Tuning a nanobody against a helix-turn-helix protein

The target is an HTH cro/C1-type domain-containing protein from the Terrabacteria group, and the sequence shown may be just one domain of it.

Target sequence: MRKWLADLREEAGYSQQALADRIMISRSHLSSIEVGTRDPSVDTAKSISSALGFQWTLFFEDNGRISSRKTTA

Starting nanobody: QVQLQESGGGLVQPGGSLRLSCAASGFTSSIKVMRWYRQAPGEEREFVAFILSSSGLINYADSVKGRFTISRDNGKNTLYLQMNSLKPEDTAVYFCVAQRRGYPDSWGQGTQVTVSS

Predicted structure:
């Protein structure tokens, strides 16, 4: 799960639907990226990062992939 | 509300180092994201780095990665930016920004960094 992404989206004042609309992807697509079941394309990563104010390469760095390593229940 | 005060700017030679500080006061426990931005004369404001309060996750702009280090002091509500290997292109006013859900972003007044021989 990319909790950092959900945190940044919420701090910027976006619902999933609102951000998805702004970057022109489906809400379900954005949800999958946030949950970590789908990696964004470079173009999608750039769109999200531009909207939220961070470097798109975070999606592909170990720090930005930490949430995709599920905390064991 | 949150108040931010930057310090540590100044004049430095290329290749030099500076450490910026941002002291936060007020309702600091509500801060979720802290950021550094910079703005050079005649340019748009540029993202430099952020740190998330919840996880400590850190991100840098490509232009500063490997040279700048963002950090914070948990007990002192202070955000830091260690700037190494400074270049003339790093010359700008540096702003500390605190983001809280449901409130306008809080901005410091900025601190000038000038890299010049």
């Amino acid at each position: 799960m990319r909790k950092w992404l959900a945190d940044l989206r919420e701090e910027a004042g976006y619902s999933q639907q609102a951000l998805a609309d702004r970057i022109m992807i489906s809400r379900s697509h954005l949800s999958s990226i946030e949950v970590g079941t789908r990696d964004p394309s470079v173009d999608t990563a750039k769109s999200i990062s531009s909207a939220l104010g961070f470097q798109w390469t975070l999606f592909f760095e170990d720090n930005g992939r930490i949430s995709s390593r599920k905390t064991t229940a | 509300q949150v108040q931010l005060q930057e310090s540590g700017g100044g004049l430095v030679q290329p290749g030099g180092s500076l450490r910026l500080s941002c002291a936060a006061s007020g309702f600091t426990s509500s801060i979720k994201v802290m950021r550094w931005y910079r703005q050079a004369p005649g340019e748009e404001r540029e993202f430099v780095a952020f740190i998330l309060s919840s996880s400590g996750l850190i991100n840098y702009a490509d232009s500063v990665k490997g040279r700048f280090t963002i950090s914070r002091d948990n007990g002192k509500n202070t955000l830091y930016l260690q700037m190494n290997s400074l270049k003339p292109e790093d010359t700008a006013v540096y702003f500390c920004v605190a983001q809280r859900r449901g409130y306008p972003d809080s901005w410091g007044q900025g601190t000038q960094v000038t890299v010049s021989s």

The target's site is largely helical, including Trp4, Asp7, Leu8, Glu10, Glu11, Leu52, Leu58 and Asn63, with Gly53, Phe54, Gln55 and Glu61 in loops. Numbering runs sequentially along each chain and follows no antibody scheme.

All structures and outcomes here are computed, and none has been tested experimentally. Each mutant is made from the working design, the best so far, and compared with it. We begin with the starting nanobody, which has no reliable modelled position on the target.

Do I58M and N59L, both in CDR2, impair binding?

Result: Yes, predicted binding is impaired. Neither version docks convincingly, so there are no contacts to explain the difference.

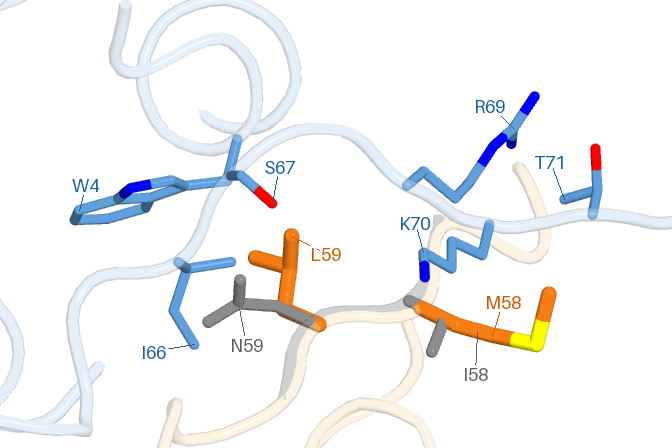
I58M and N59L near target Trp4, Ile66 and Arg69, with the old binder laid onto the new pose; old side chains are gray, new ones orange and target residues blue. Here and below, any dashes link polar atoms that lie close in one sampled model; a bond that most other predictions lack is treated as absent in the text.

How does L52M, in CDR2, affect the favourability of binding?

Result: It goes up in the prediction. The nanobody now takes a definite position, with Met52 against the target's Trp4, Asp7 and Leu8. Methionine is hydrophobic like leucine but longer and more flexible, which may help it fit this patch. This mutant becomes the working design.

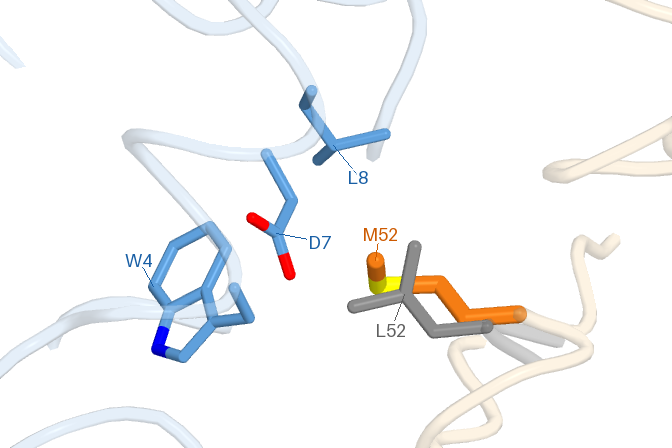
L52M with target Trp4, Asp7 and Leu8.

Does K32Y, in CDR1, weaken or strengthen binding?

Result: It greatly weakens predicted binding. The binder's Lys32 lies against target Glu11, whereas the tyrosine mutant has no dependable placement. A rigid, neutral ring may suit this acidic neighbour less well than a flexible, positive chain.

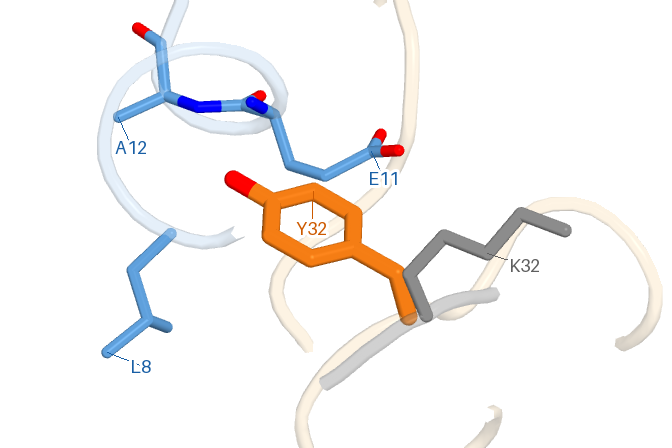
K32Y with target Leu8, Glu11 and Ala12.

Would D105R, in CDR3, tighten or loosen the grip on the target?

Result: Tighten it, by prediction. The binder's Asp105 has no lasting contact, but the longer arginine hydrogen-bonds to the backbone of target Leu52. Binder Leu57 also gains contact with target Leu58. The new bond and packing may outweigh what the binder loses: contacts from Lys32 and the Arg101 backbone to target Glu11, and Arg35's packing against target Gly53. We keep D105R.

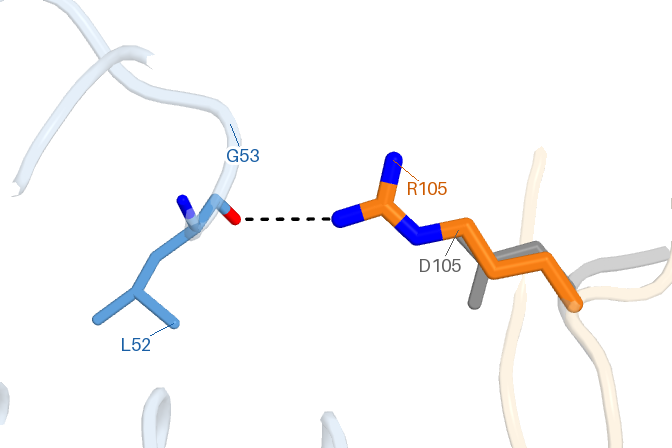
D105R with target Leu52 and Gly53.

Suppose S54R in CDR2 and Q99G in CDR3 were present. Would the nanobody become a poorer binder?

Result: No, it is predicted to be a much better one. Binder position 54 makes no regular contact as either residue. Gln99 rests against target Glu11, which Gly99 only grazes, and the binder's Arg105 now forms a salt bridge with that glutamate. Meanwhile, binder Phe47 and Asp62 stop packing against target Gln55. Removing the glutamine may make room for the salt bridge, but neither mutation is tested alone. Both carry forward.

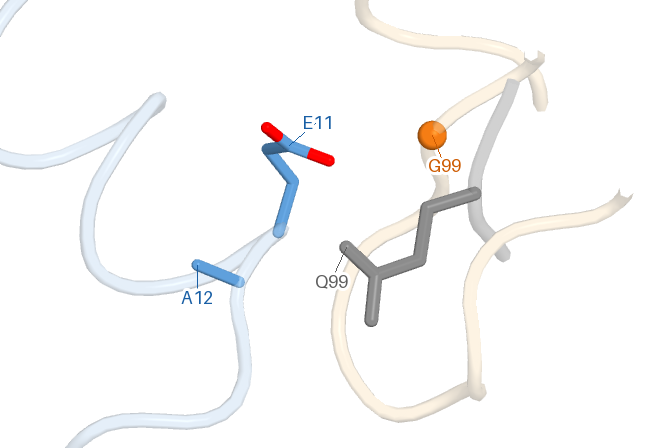
Q99G with target Glu11 and Ala12.

Does S55I, in CDR2, impair binding?

Result: Yes, modelled binding suffers. The binder's Ser55 has no persistent contact, and isoleucine merely brushes target Trp4. That small change does not explain the decline.

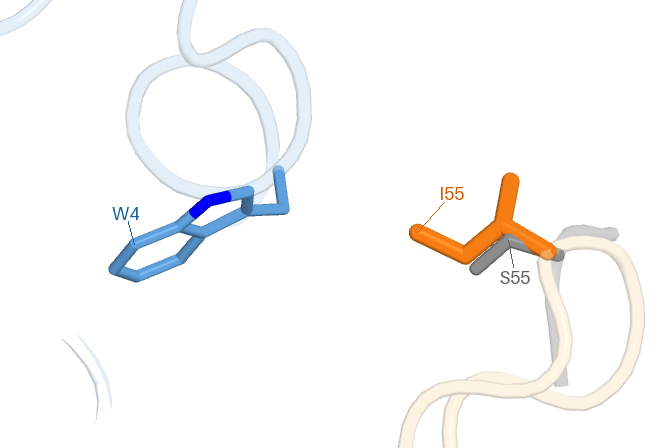
S55I with target Trp4.

What does the reversal R105D do to the favourability of binding?

Result: Predicted favourability goes down. The binder loses Arg105's salt bridge to target Glu11 and its hydrogen bond to the target's Leu52 backbone. Aspartate instead puts a negative charge near Glu11, probably repelling it. Binder Phe47 and Asp62 regain contact with target Gln55, apparently without making up the loss. Arg105 stays.

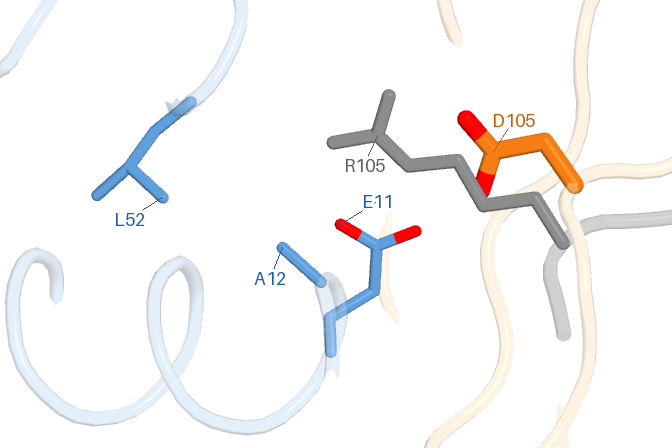
R105D with target Glu11, Ala12 and Leu52.

Do F50M, S53I and I58L, all in CDR2, weaken or strengthen binding?

Result: They strengthen it in the model. Met50 keeps the phenylalanine's contacts with target Leu8 and Phe54 but gives up target Leu58, which the binder's new Leu58 lightly touches. Binder position 53 has no stable contact before or after. Elsewhere in the binder, Phe47 settles against target Gln55, Met52 leaves target Asp7, and Asp62 loses a backbone hydrogen bond to Gln55. The hydrophobic surfaces may fit together better, though no single mutation can take the credit. All three join the working design.

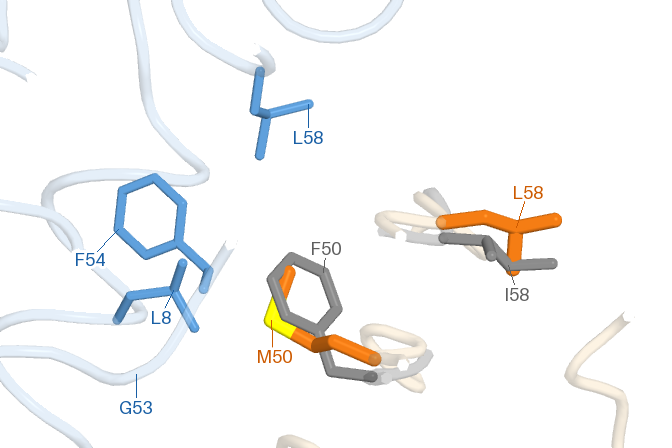
F50M and I58L with target Leu8, Gly53, Phe54 and Leu58.

Would N59L on its own tighten or loosen the grip?

Result: It is expected to loosen it sharply. The binder's Asn59 hydrogen-bonds to the backbone of target Gln55 and nestles against that residue and target Leu58. With leucine, the model finds no trustworthy arrangement. Leucine is similar in size but lacks the amide, which suggests that the hydrogen bond matters.

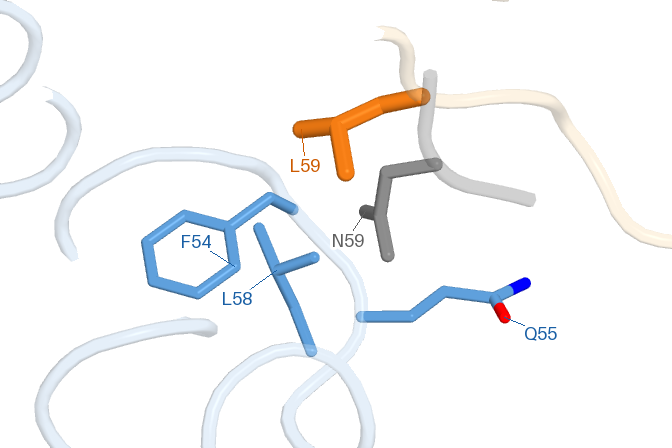
N59L with target Phe54, Gln55 and Leu58.

Suppose R35N in CDR1 and N59G in CDR2 were present. Would this be a poorer binder?

Result: Yes, a far poorer one by prediction. The binder's Arg35 forms a salt bridge with target Glu11 and hydrogen-bonds to the backbone of target Leu52 and Gly53. Asparagine is shorter and uncharged, while glycine removes the amide at binder position 59. The mutant no longer docks reliably, and either loss could be responsible.

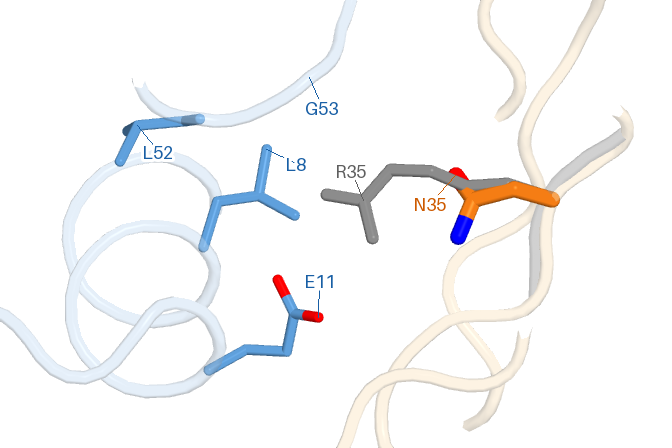
R35N with target Leu8, Glu11, Leu52 and Gly53, the mutant laid onto the earlier design's pose.

Do V33Y and R35G, both in CDR1, impair binding?

Result: Yes, predicted binding is severely impaired. The binder's Val33 sits against target Leu8 and Glu11, where tyrosine may be too bulky, and glycine cannot supply Arg35's side-chain bonds. The mutant's placement is uncertain, and the two effects cannot be separated.

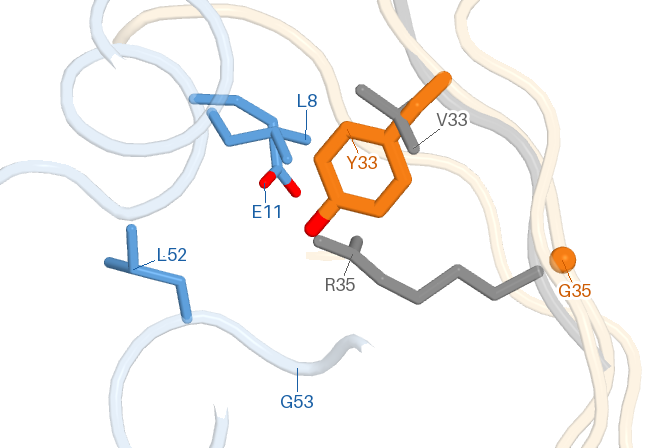
V33Y and R35G with target Leu8, Glu11, Leu52 and Gly53, the mutant laid onto the earlier design's pose.

How is the favourability of binding affected by R35K?

Result: The computed favourability falls steeply. Yet lysine keeps the salt bridge to target Glu11 and the hydrogen bonds to the target's Leu52 and Gly53 backbone, and binder Lys32 gains a salt bridge to target Asp7. The contacts do not explain the fall. Possibly arginine's broad, flat guanidinium group serves several partners with better geometry than lysine's single amino group.

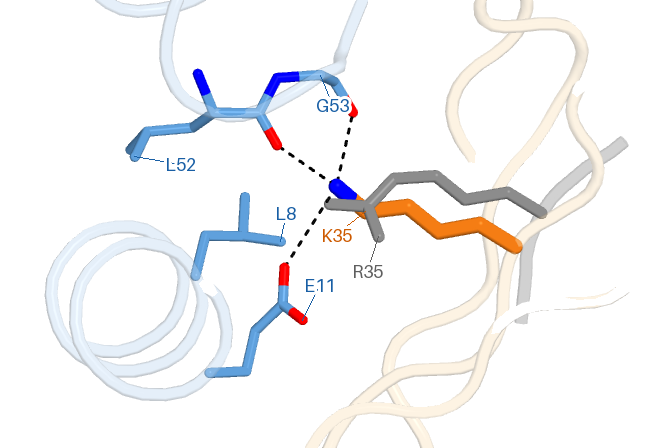
R35K with target Leu8, Glu11, Leu52 and Gly53.

Does R35T weaken or strengthen binding?

Result: It weakens modelled binding greatly, leaving no credible docked position. Threonine is neutral and probably too short to link target Glu11 to the backbone of target Leu52 and Gly53 as arginine does.

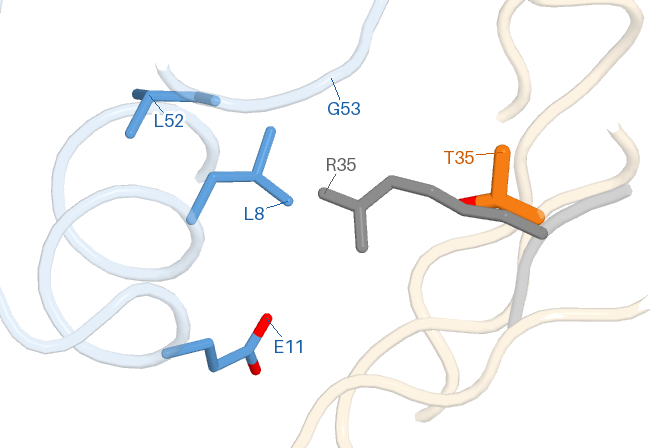
R35T with target Leu8, Glu11, Leu52 and Gly53.

Would L57Y in CDR2, with R100H and R105Y in CDR3, tighten or loosen the grip?

Result: Loosen it considerably, the model predicts. The binder's Leu57 contacts target Trp4, Leu58 and Asn63, while tyrosine keeps only Trp4. Binder position 100 just skims target Glu11 either way. Tyr105 lies against Glu11 and hydrogen-bonds to it, but the salt bridge and the bond to the target's Leu52 backbone are gone. Reduced packing and lost positive charge may both contribute.

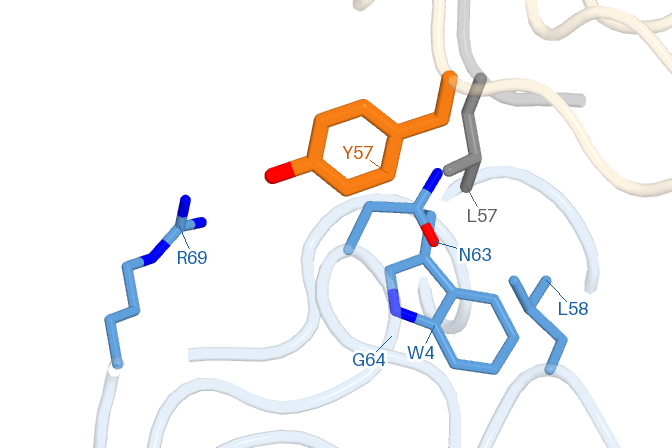
L57Y with target Trp4, Leu58, Asn63, Gly64 and Arg69.

Suppose N59R in CDR2 and G99K in CDR3 were present. Would the nanobody bind more poorly?

Result: Yes, much more poorly in the prediction, and it has no settled position. Arginine may be too long to reproduce Asn59's bond to the target's Gln55 backbone. Lysine might attract target Glu11, but could also crowd the space that Gly99 leaves open. Which mutation matters more is unresolved.

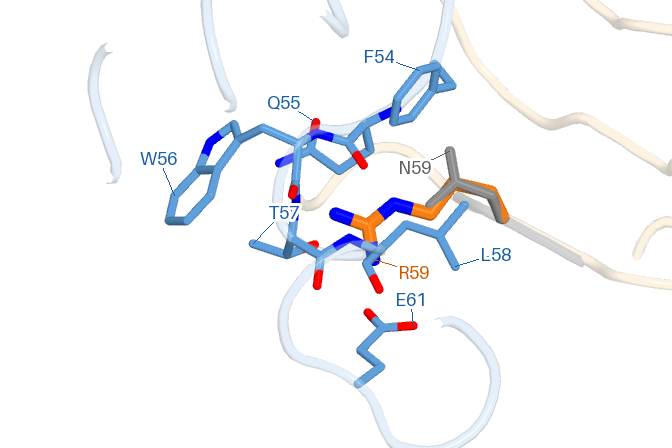
N59R with target Phe54, Gln55, Leu58 and Glu61, the mutant laid onto the earlier design's pose.

Does R101L, in CDR3, impair binding?

Result: No, predicted binding is left about as it was. The binder's Arg101 only grazes target Glu10 and Glu11, and leucine leans against Glu10. Charge seems to matter little at this peripheral position. The working design keeps Arg101.

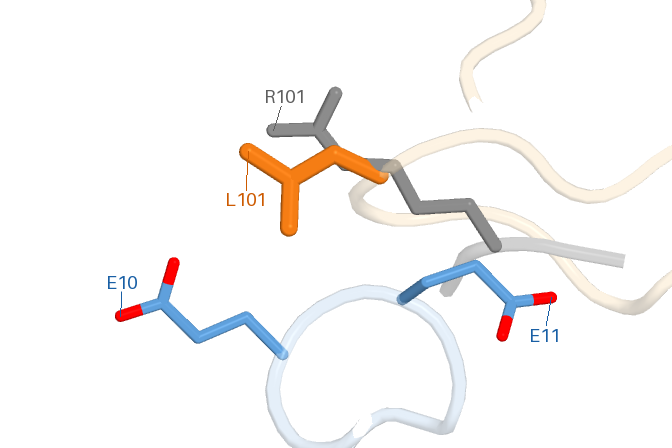
R101L with target Glu10 and Glu11.

How do V33F in CDR1, with M50A and L58F in CDR2, affect the favourability of binding?

Result: It drops a long way in the model, and the docking becomes unreliable. Phe33 may crowd target Leu8 and Glu11 where valine fits, and Ala50 is probably too small to cover target Leu8 and Phe54 as methionine does. The binder's Leu58, only lightly touching target Leu58, also becomes bulkier. Any of the three could contribute.

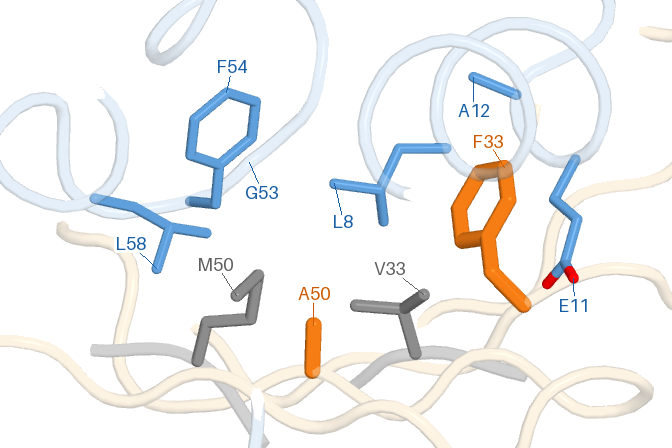
V33F and M50A with target Leu8, Glu11, Phe54 and Leu58.

The best design overall carries F50M, L52M, S53I, S54R, I58L, Q99G and D105R. It is predicted to bind far better than the start, with a confidently modelled interface.

Final nanobody: QVQLQESGGGLVQPGGSLRLSCAASGFTSSIKVMRWYRQAPGEEREFVAMIMIRSGLLNYADSVKGRFTISRDNGKNTLYLQMNSLKPEDTAVYFCVAGRRGYPRSWGQGTQVTVSS

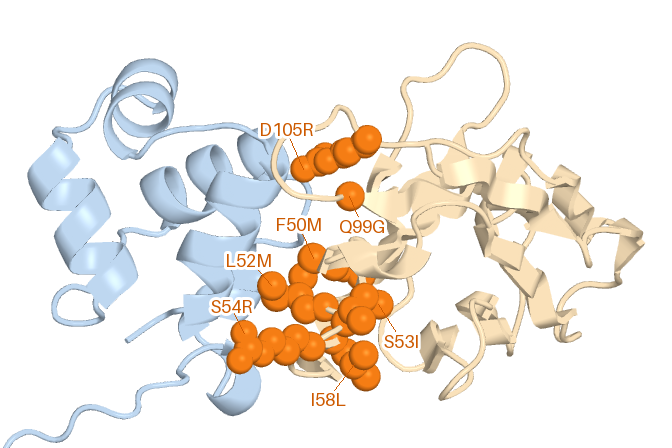
The whole final complex, with the target pale blue, the binder pale orange and side chains that differ from the start as orange spheres.

What does this target want from a binder? The predictions favor arginines at binder positions 35 and 105, each pairing with target Glu11 and bonding to the target's backbone at Leu52, with Arg35 also reaching Gly53. They favor asparagine at 59 for its bond to the target's Gln55 backbone. The binder's Val33, Met50, Met52 and Leu57 supply medium-sized hydrophobic side chains over target Trp4, Leu8, Phe54 and Leu58. In the framework, Phe47 covers target Gly53 through Gln55, and Lys65 forms a salt bridge with target Glu61, though neither is tested by mutation.

The predictions disfavor replacing binder Arg35, even with lysine, and likewise leucine at 59, aspartate at 105, tyrosine at 32 and isoleucine at 55. Keeping position 99 small and avoiding aromatic rings at 33 and 57 also looks sensible, but that evidence comes only from combined mutations.